Target, a bacterial tetratricopeptide repeat protein: MSQSISTTQDDLAQKSTLELAQLLAEKCAIAPNDWHRLKANRKAQANQHITAALVYLESGQTQEALAHLQQAVGWLDRSVSPLPCPTHGTH

Starting binder, a nanobody numbered sequentially along its chain: QVQLQESGGGLVQPGGSLRLSCAASGSTFIILYMGWYRQPPGKQREWVATILLFGRAAYADSVKGRFAISRDNAKNTVYLQMNDLKPEDTAVYYCNADDGRSESWGQGTQVTVSS

A model of the two together, with the target as the first chain:
């Protein structure tokens, strides 16, 4: 446990806040192979938007950060949801 | 809701290059997932490339090293730079996008590689 904590502190000292946000956003991004499985998962969607918002905020792109935060709220409070399939019954 | 408009197709000689563009409009939601598919003559539609919000990309094996996907998030536009084109790249190329709620498709742009 102590060795892991020391290594984590060294990593933080060597990386900017923006670099750490980018790594987290990459980890939270739904990969292409996972998209269909996870795109309706509210936690996965919210995490993508929250971490993207942090990247934009650290880049000085406040409007893009705000847009992502608003969508994260929508996924969490259920005001955003997947739409029904428009070709329902013909798949 | 999302409307997609492809452009940049045409006739090109083998070894040549083309750049496809696809602009998205009509959605107030962020488009996280953009990509390209193609349908060669007499064959089923096949995946070509996908790009995520911050530029991580994945490619079909048949196009790796020759095609490069990119996106301009300010313009909601995805691009496909196609280099070293071969006759087997002849197809209708379709843009797709997903804003987390639904998947949308463009109407396609024809690419023909012929000597």
């Amino acid at each position: 446990m102590s060795q892991s904590i020391s290594t984590t502190q060294d990593d933080l000292a060597q990386k900017s806040t923006l670099e750490l946000a980018q790594l987290l956003a990459e980890k939270c991004a739904i990969a292409p192979n996972d998209w269909h499985r996870l795109k309706a998962n509210r936690k996965a969607q919210a995490n993508q938007h929250i971490t993207a918002a942090l990247v934009y905020l650290e880049s000085g792109q406040t409007q893009e950060a705000l847009a992502h935060l608003q969508q994260a709220v929508g996924w969490l409070d259920r005001s955003v949801s997947p739409l029904p399939c428009p070709t329902h019954g013909t798949h | 809701q999302v409307q997609l408009q492809e452009s940049g197709g045409g006739l090109v000689q083998p070894g040549g290059s083309l750049r496809l563009s696809c602009a998205a409009s009509g959605s107030t939601f962020i488009i996280l997932y953009m990509g390209w598919y193609r349908q060669p003559p007499g064959k089923q539609r096949e995946w070509v490339a996908t790009i995520l919000l911050f530029g991580r990309a994945a490619y079909a094996d048949s196009v790796k090293g020759r095609f490069a996907i990119s996106r301009d998030n300010a313009k909601n536009t995805v691009y496909l730079q196609m280099n070293d084109l071969k006759p087997e790249d002849t197809a209708v190329y379709y843009c797709n996008a997903d804003d987390g709620r639904s998947e949308s498709w463009g109407q396609g742009t024809q690419v023909t590689v012929s000597s």

The site combines helices and loops of the target. The binder's CDR1 lies against the target's His49, His68 and Gln71, CDR2 reaches Glu26, Pro32 and a largely nonpolar patch around Tyr56, and CDR3 meets Trp35, Lys39 and the loop bearing Leu83.

All structures and binding effects here are model predictions, not experimental findings. Each candidate is made from the running best, initially the starting binder, and its changes carry forward only where stated.

## Candidate 1: L53Y, F54L, R101Y

Together, L53Y, F54L and R101Y appear to impair predicted binding severely. In the running best, Leu53 only grazes the target, Phe54 rests on its nonpolar patch, and Arg101 lies along its Val80 and Leu83. The candidate has no reliable pose, and the loss cannot be assigned to one change.

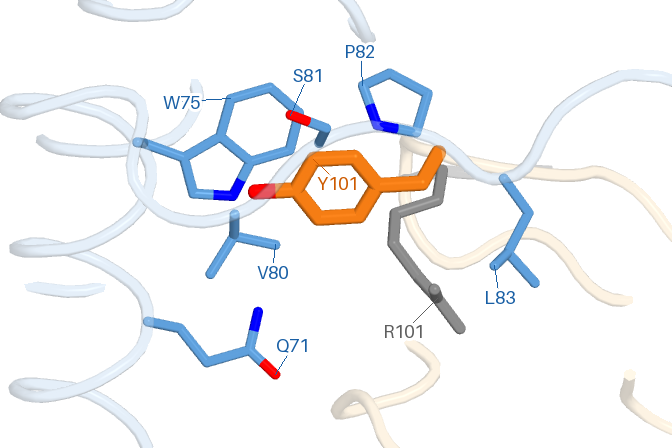
R101Y near the target's Val80 and Leu83, with the old side chain gray, the new one orange and target residues blue. In every panel, a dashed line is a polar contact in that particular model; the text goes by what most predictions agree on, which may be fewer bonds.

## Candidate 2: F54Y

Versus the running best, the F54Y variant is predicted to be a far weaker binder. The binder's Phe54 contacts the target's Ala25, Ala52, Val55 and Tyr56. Tyrosine adds only a hydroxyl, yet no dependable pose remains. The patch may lack either room or a hydrogen-bonding partner for that group.

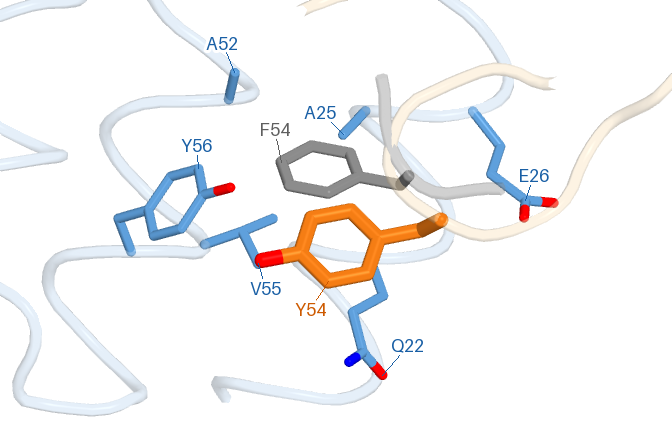
F54Y beside the target's Ala25, Ala52, Val55 and Tyr56.

## Candidate 3: R56K

Modeling suggests that, upon R56K, the binder loses affinity. Its Arg56 forms a salt bridge with the target's Glu26, which lysine hardly reaches, and the backbone hydrogen bond from its Ile30 to the target's Gln71 also disappears. Charge alone seems insufficient: arginine's longer, flat-ended side chain probably meets the carboxylate better.

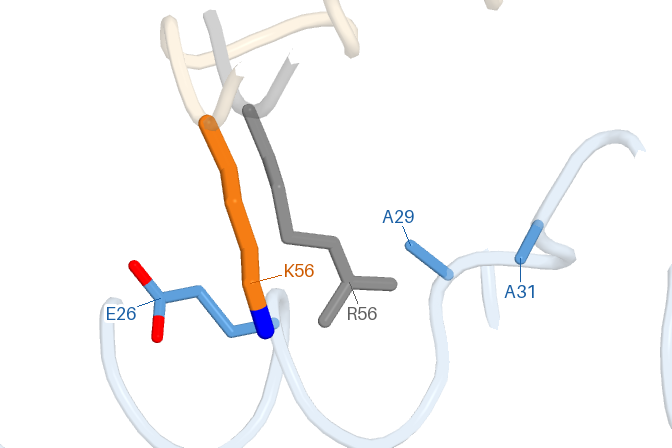
R56K and the target's Glu26.

## Candidate 4: G100T

The model estimates that G100T greatly diminishes binding. The binder's Gly100 sits close to the target's Trp35, Gln45 and Trp75 with little contact, and threonine leaves the complex unresolved. Glycine may be needed for its small size or for backbone angles that other residues adopt poorly.

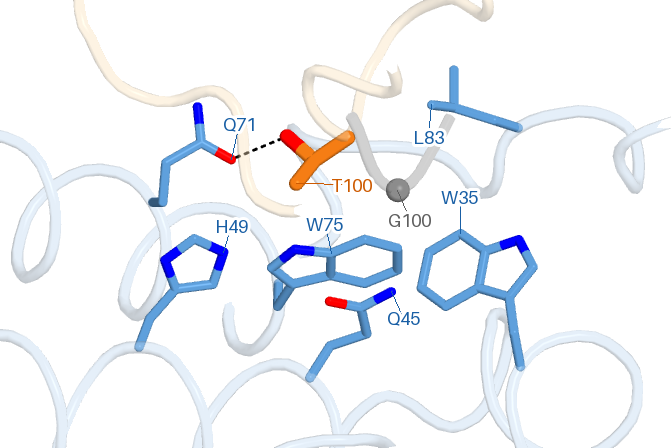
G100T amid the target's Trp35, Gln45 and Trp75.

## Candidate 5: L32F, L52Y, F54S

The combination of L32F, L52Y and F54S appears to weaken predicted binding sharply. The binder's Leu32 contacts the target's Trp35 and His49, and its Leu52 the target's Pro32. Both become bulkier while Phe54 loses its ring. No credible pose emerges to separate these effects.

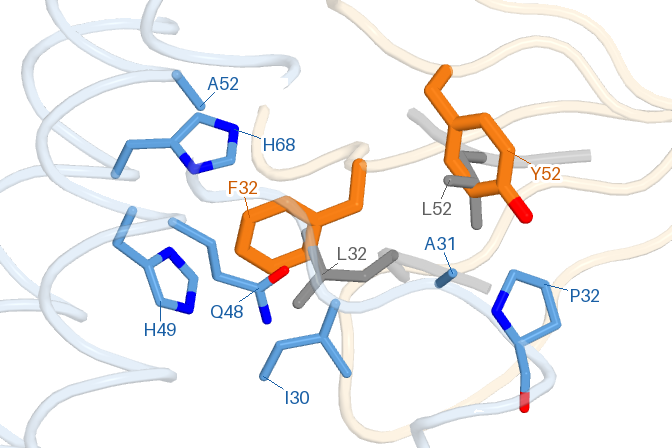
L32F and L52Y near the target's Pro32 and His49.

## Candidate 6: I30Y

Against the running best, the I30Y variant is probably much the weaker binder in the model. The binder's Ile30 nestles among the target's His49, Ala67, His68 and Gln71, its backbone hydrogen-bonded to the last. Tyrosine gives no trustworthy pose, perhaps because its ring is too large for this niche.

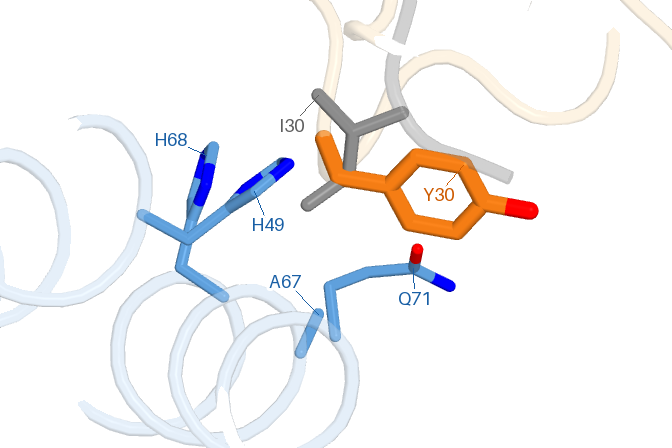
I30Y among the target's His49, Ala67, His68 and Gln71.

## Candidate 7: R101Y

Modeling suggests that, upon R101Y alone, the binder loses much of its affinity. Its Arg101 lies against the target's Val80 and Leu83 and pairs backbone to backbone with Leu83. With tyrosine the placement becomes uncertain. A flexible chain may follow this loop better than a rigid ring, and this change could suffice to explain candidate 1.

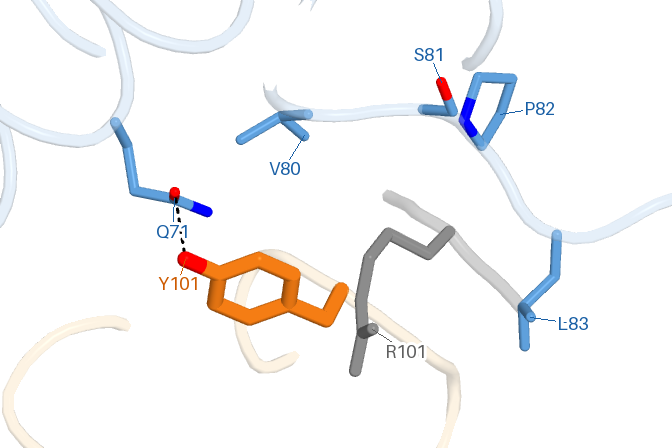
R101Y along the target's loop from Val80 to Leu83.

## Candidate 8: I30M, L52I, G100L

The model estimates that I30M, L52I and G100L together greatly reduce binding. The binder's two packing residues, Ile30 and Leu52, stay nonpolar but change shape, while Gly100 gains a bulky side chain. No reliable pose results. Candidate 4 makes the glycine replacement a suspect, though it is not isolated here.

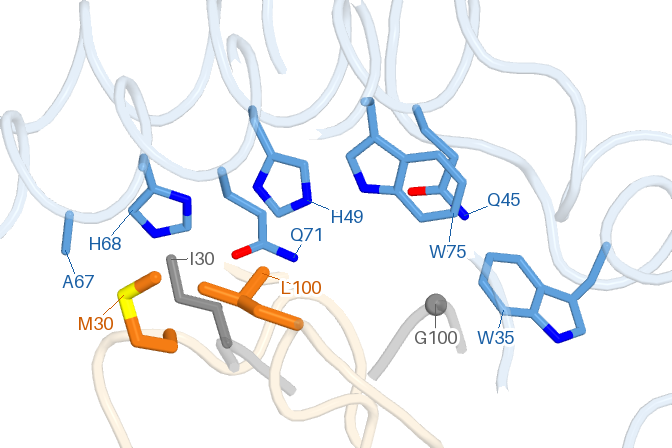
I30M and G100L near the target's Trp35, His49 and Gln71.

## Candidate 9: I30K

I30K appears to impair predicted binding heavily. The binder trades the compact side chain that fits against the target's His49, Ala67 and His68 for a long, positive one, and cannot be placed with confidence. Lysine presumably fills the niche poorly and finds no acidic partner there.

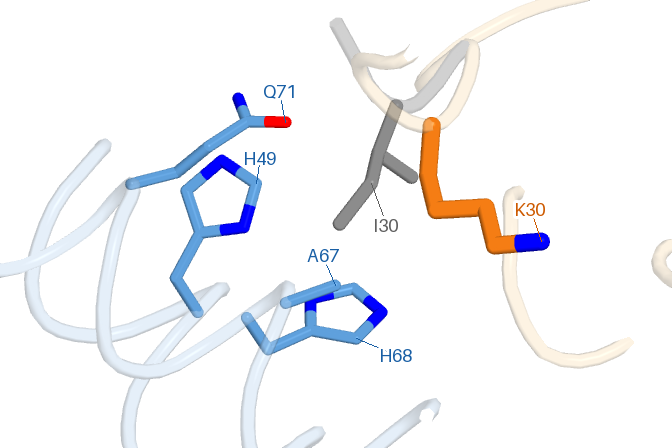
I30K, laid onto the earlier design's pose, beside the target's His49 and His68.

## Candidate 10: T28Q, I30Q, G100M

Versus the running best, the variant with T28Q, I30Q and G100M is expected to bind far more weakly. The binder's Thr28 only brushes the target's Gln71, whereas Ile30 and Gly100 have each proved sensitive on their own. With no dependable pose, little is learned about position 28.

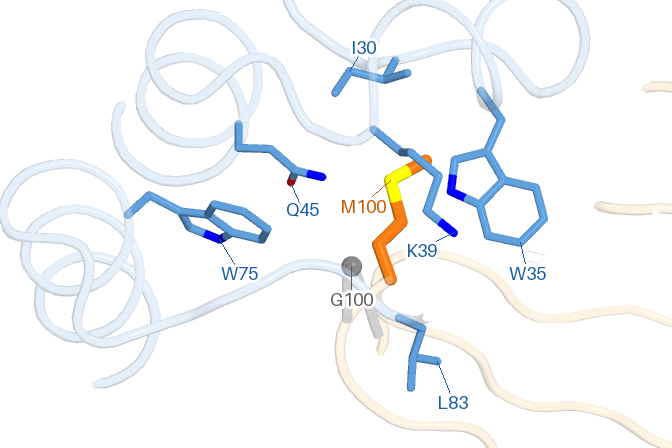
G100M near the target's Trp35, Gln45 and Trp75.

## Candidate 11: L52M, L53R, S102Y

Modeling suggests that, upon L52M, L53R and S102Y, the binder gains affinity. Its Met52 extends leucine's contact with the target's Pro32 to Ala31 and Trp35. Arg53 only skims the target's Tyr56 and His68, and Tyr102, like the serine before it, touches the target's Leu83.

The binder's Arg56 adds a hydrogen bond to the backbone of the target's Glu26, while its Tyr33 and Phe54 lose contact with the target's Pro32 and Val55, respectively. Broader packing may help, but the credit belongs to the set. All three changes enter the running best.

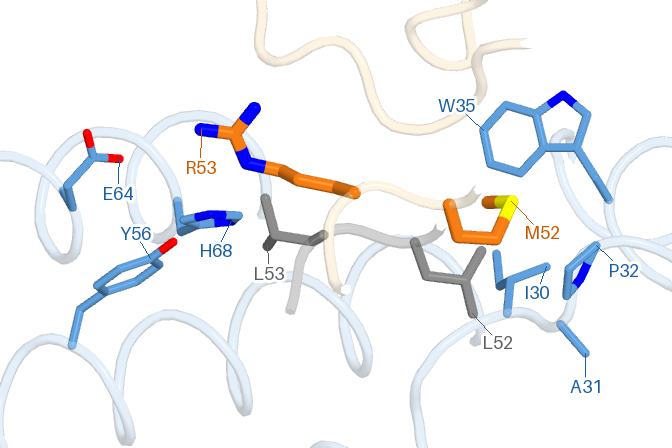
L52M and L53R with the target's Ala31, Pro32, Trp35 and Tyr56.

## Candidate 12: R53L

The model estimates that the reversion R53L greatly diminishes binding. Leucine packs against the target's Tyr56 more than arginine does, but the pose shifts. The binder's Phe29 leaves the target's Gln71 and Val80, and its Ile30 loses the backbone bond to Gln71, despite new hydrogen bonds from its Tyr33. Arg53 evidently matters in this background, although its sparse contacts do not explain why.

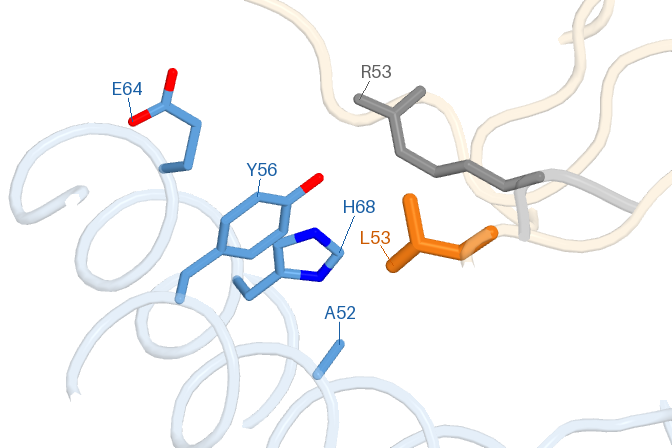
R53L beside the target's Tyr56 and His68.

## Candidate 13: D98G

D98G appears to damage predicted binding severely. The binder's Asp98, which packs against and hydrogen-bonds to the target's Trp35, also forms a salt bridge with its Lys39. Glycine removes all these side-chain contacts and may loosen CDR3. No credible pose remains.

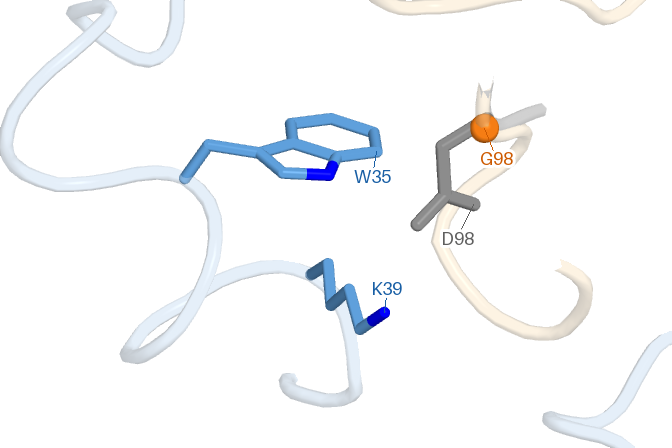
D98G, laid onto the earlier design's pose, near the target's Trp35 and Lys39.

## Candidate 14: D98N

Versus the running best, the D98N variant is probably the stronger binder, according to the model. The binder's Asn98 stays against the target's Trp35 but gives up the hydrogen bond and the salt bridge to the target's Lys39.

The pose shifts: the binder's Arg53 now hydrogen-bonds to the target's Tyr56, and its Tyr33 meets the target's Ala31 and Pro32. Some contacts go, including the backbone bond of the binder's Ile30. A neutral amide may keep aspartate's fit at a lower cost of shedding water. D98N joins the running best.

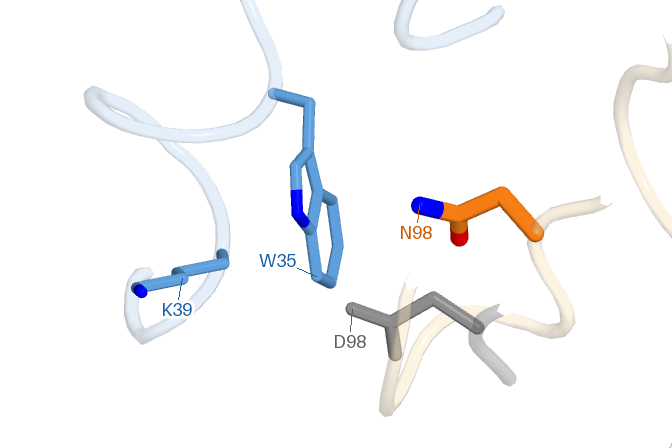
D98N with the target's Trp35 and Lys39.

## Candidate 15: N98M

Modeling suggests that, upon N98M, the binder suffers a large loss of affinity. Methionine might seem a natural partner for the target's Trp35, where the binder's Asn98 rests, yet it yields no reliable pose. Taken with glycine and aspartate, this points to a preference for a short, polar side chain.

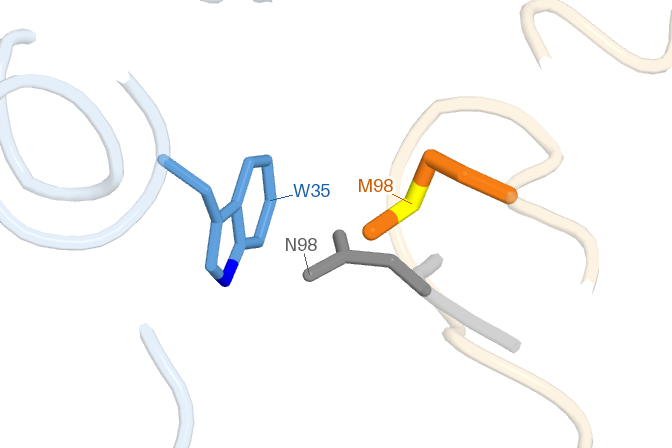
N98M next to the target's Trp35.

## Candidate 16: F29I, R56F, R101L

The model estimates that F29I, R56F and R101L together sharply diminish binding. In the running best, Phe29 touches the target's Val80, Arg56 pairs with its Glu26, and Arg101 spans its Trp75, Val80, Pro82 and Leu83. The candidate cannot be placed reliably. Losing both arginines is a plausible cause, since each has resisted replacement singly.

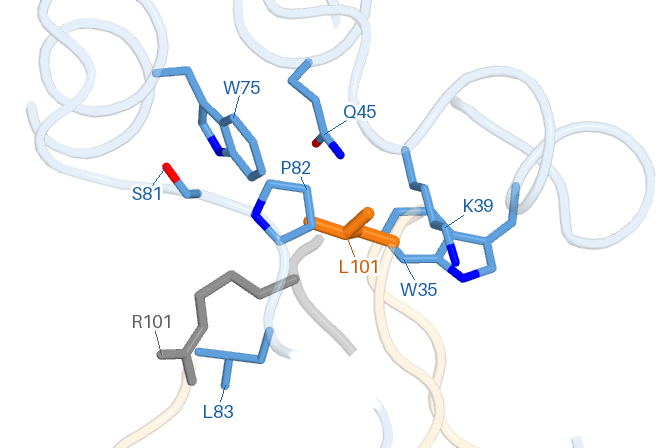
R101L, laid onto the earlier design's pose, near the target's Trp75, Pro82 and Leu83.

## Candidate 17: F29Y, I30E, Y102H

Together, F29Y, I30E and Y102H appear to impair predicted binding. The binder's residue 29 moves from the target's Val80 to Gln71. Its Glu30 hydrogen-bonds to the target's Tyr56 and His68, giving up isoleucine's packing against Ala67, His68 and Gln71. Its His102 keeps the target's Leu83 but loses Pro86.

The binder's Arg53 also exchanges its bond to the target's Tyr56 for one to Gln48. Position 30 can thus hold a polar residue, but the new bonds apparently fail to repay the combined losses.

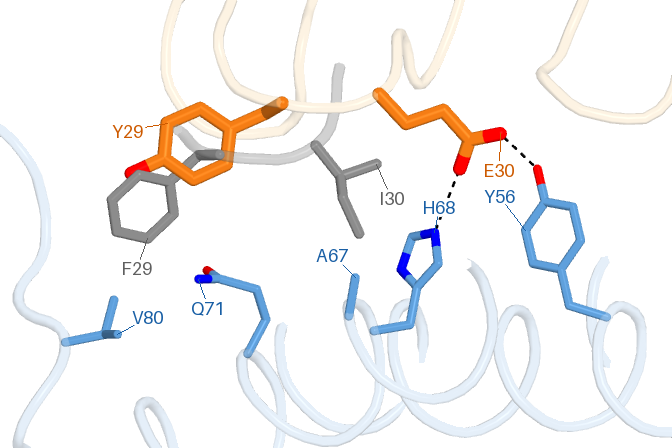
I30E and F29Y near the target's Tyr56, His68, Gln71 and Val80.

## Candidate 18: L32F, G100L, Y102N

Against the running best, the variant with L32F, G100L and Y102N is predicted to bind far more weakly. It adopts a different pose. The binder's residue 32 moves from the target's Gln48 and His49 to Ala52, Val55 and Tyr56, the patch Phe54 occupies in the running best. Leu100 meets the target's Gln48 in place of glycine's backbone bond to Gln45, and Asn102 leaves the target's Leu83 and Pro86. The added bulk may be incompatible with the earlier arrangement.

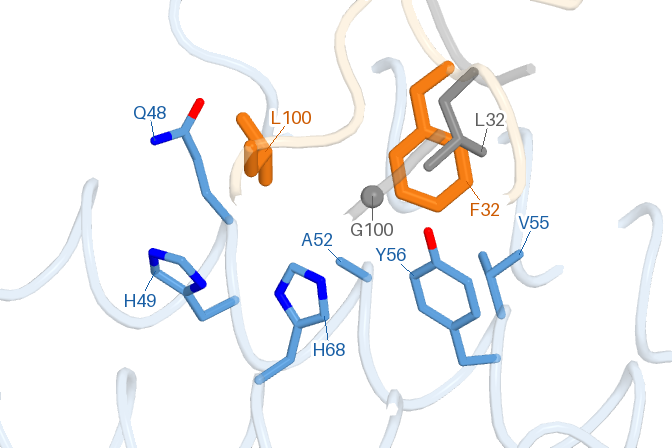
L32F and G100L near the target's Gln48, Ala52 and Tyr56, with the old binder laid onto the new pose.

## Candidate 19: L32F, R101Y, Y102S

Modeling suggests that, upon L32F, R101Y and Y102S, the binder loses affinity. In a shifted pose, its Phe32 adds the target's Ala29, Ala52 and His68 to leucine's contacts. Tyr101 reaches the target's Lys39, Trp75 and Pro82 and still hydrogen-bonds to the Leu83 backbone, but loses packing on Val80 and Leu83. Ser102 also lets go of the target's Leu83, along with Pro86. A looser hold on this loop may outweigh the extra aromatic contacts.

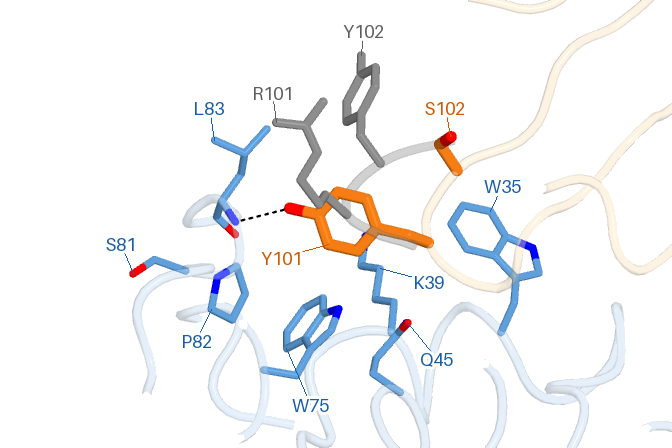
R101Y and Y102S near the target's Trp75, Pro82 and Leu83.

## What the predictions favor

The best design overall is candidate 14, which carries L52M, L53R, D98N and S102Y. It has a confidently modeled interface and is predicted to bind far better than the starting binder.

Final sequence: QVQLQESGGGLVQPGGSLRLSCAASGSTFIILYMGWYRQPPGKQREWVATIMRFGRAAYADSVKGRFAISRDNAKNTVYLQMNDLKPEDTAVYYCNANDGRYESWGQGTQVTVSS

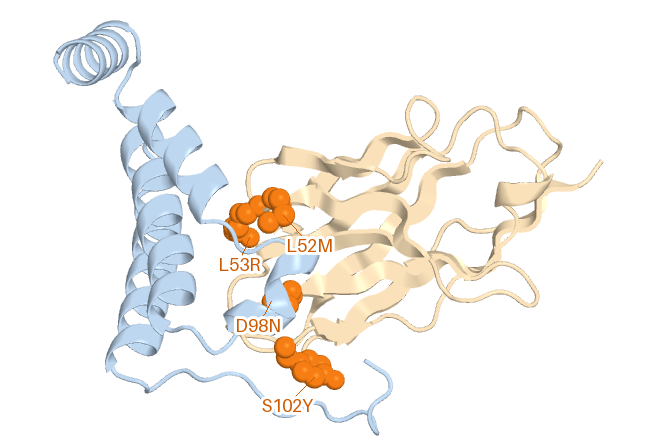
The final complex, with the target pale blue, the binder pale orange and side chains that differ from the start as orange spheres.

In CDR1, the predictions favor compact, nonpolar Ile30 against the target's Ala67, His68 and Gln71. Phe29 and Leu32 add packing, though neither is tested alone. In CDR2, they favor Phe54 on the target's nonpolar patch, flanked by Arg53 bonding to the target's Tyr56 and Arg56 pairing with its Glu26.

In CDR3, they favor short, neutral, polar Asn98 against the target's Trp35, glycine at 100 beside its Gln45, and long, flexible Arg101 along its Leu83 loop. The binder's Met52, against the target's Ala31, and Tyr102, against its Leu83 and Pro86, are supported only as part of a set.

The changes to avoid are a hydroxyl on the binder's Phe54, tyrosine or lysine at 30, leucine at 53, lysine at 56, glycine or methionine at 98, added bulk at 100 and tyrosine at 101. In these models, the target rewards precise shape and well-placed polar groups more than additional hydrophobic bulk.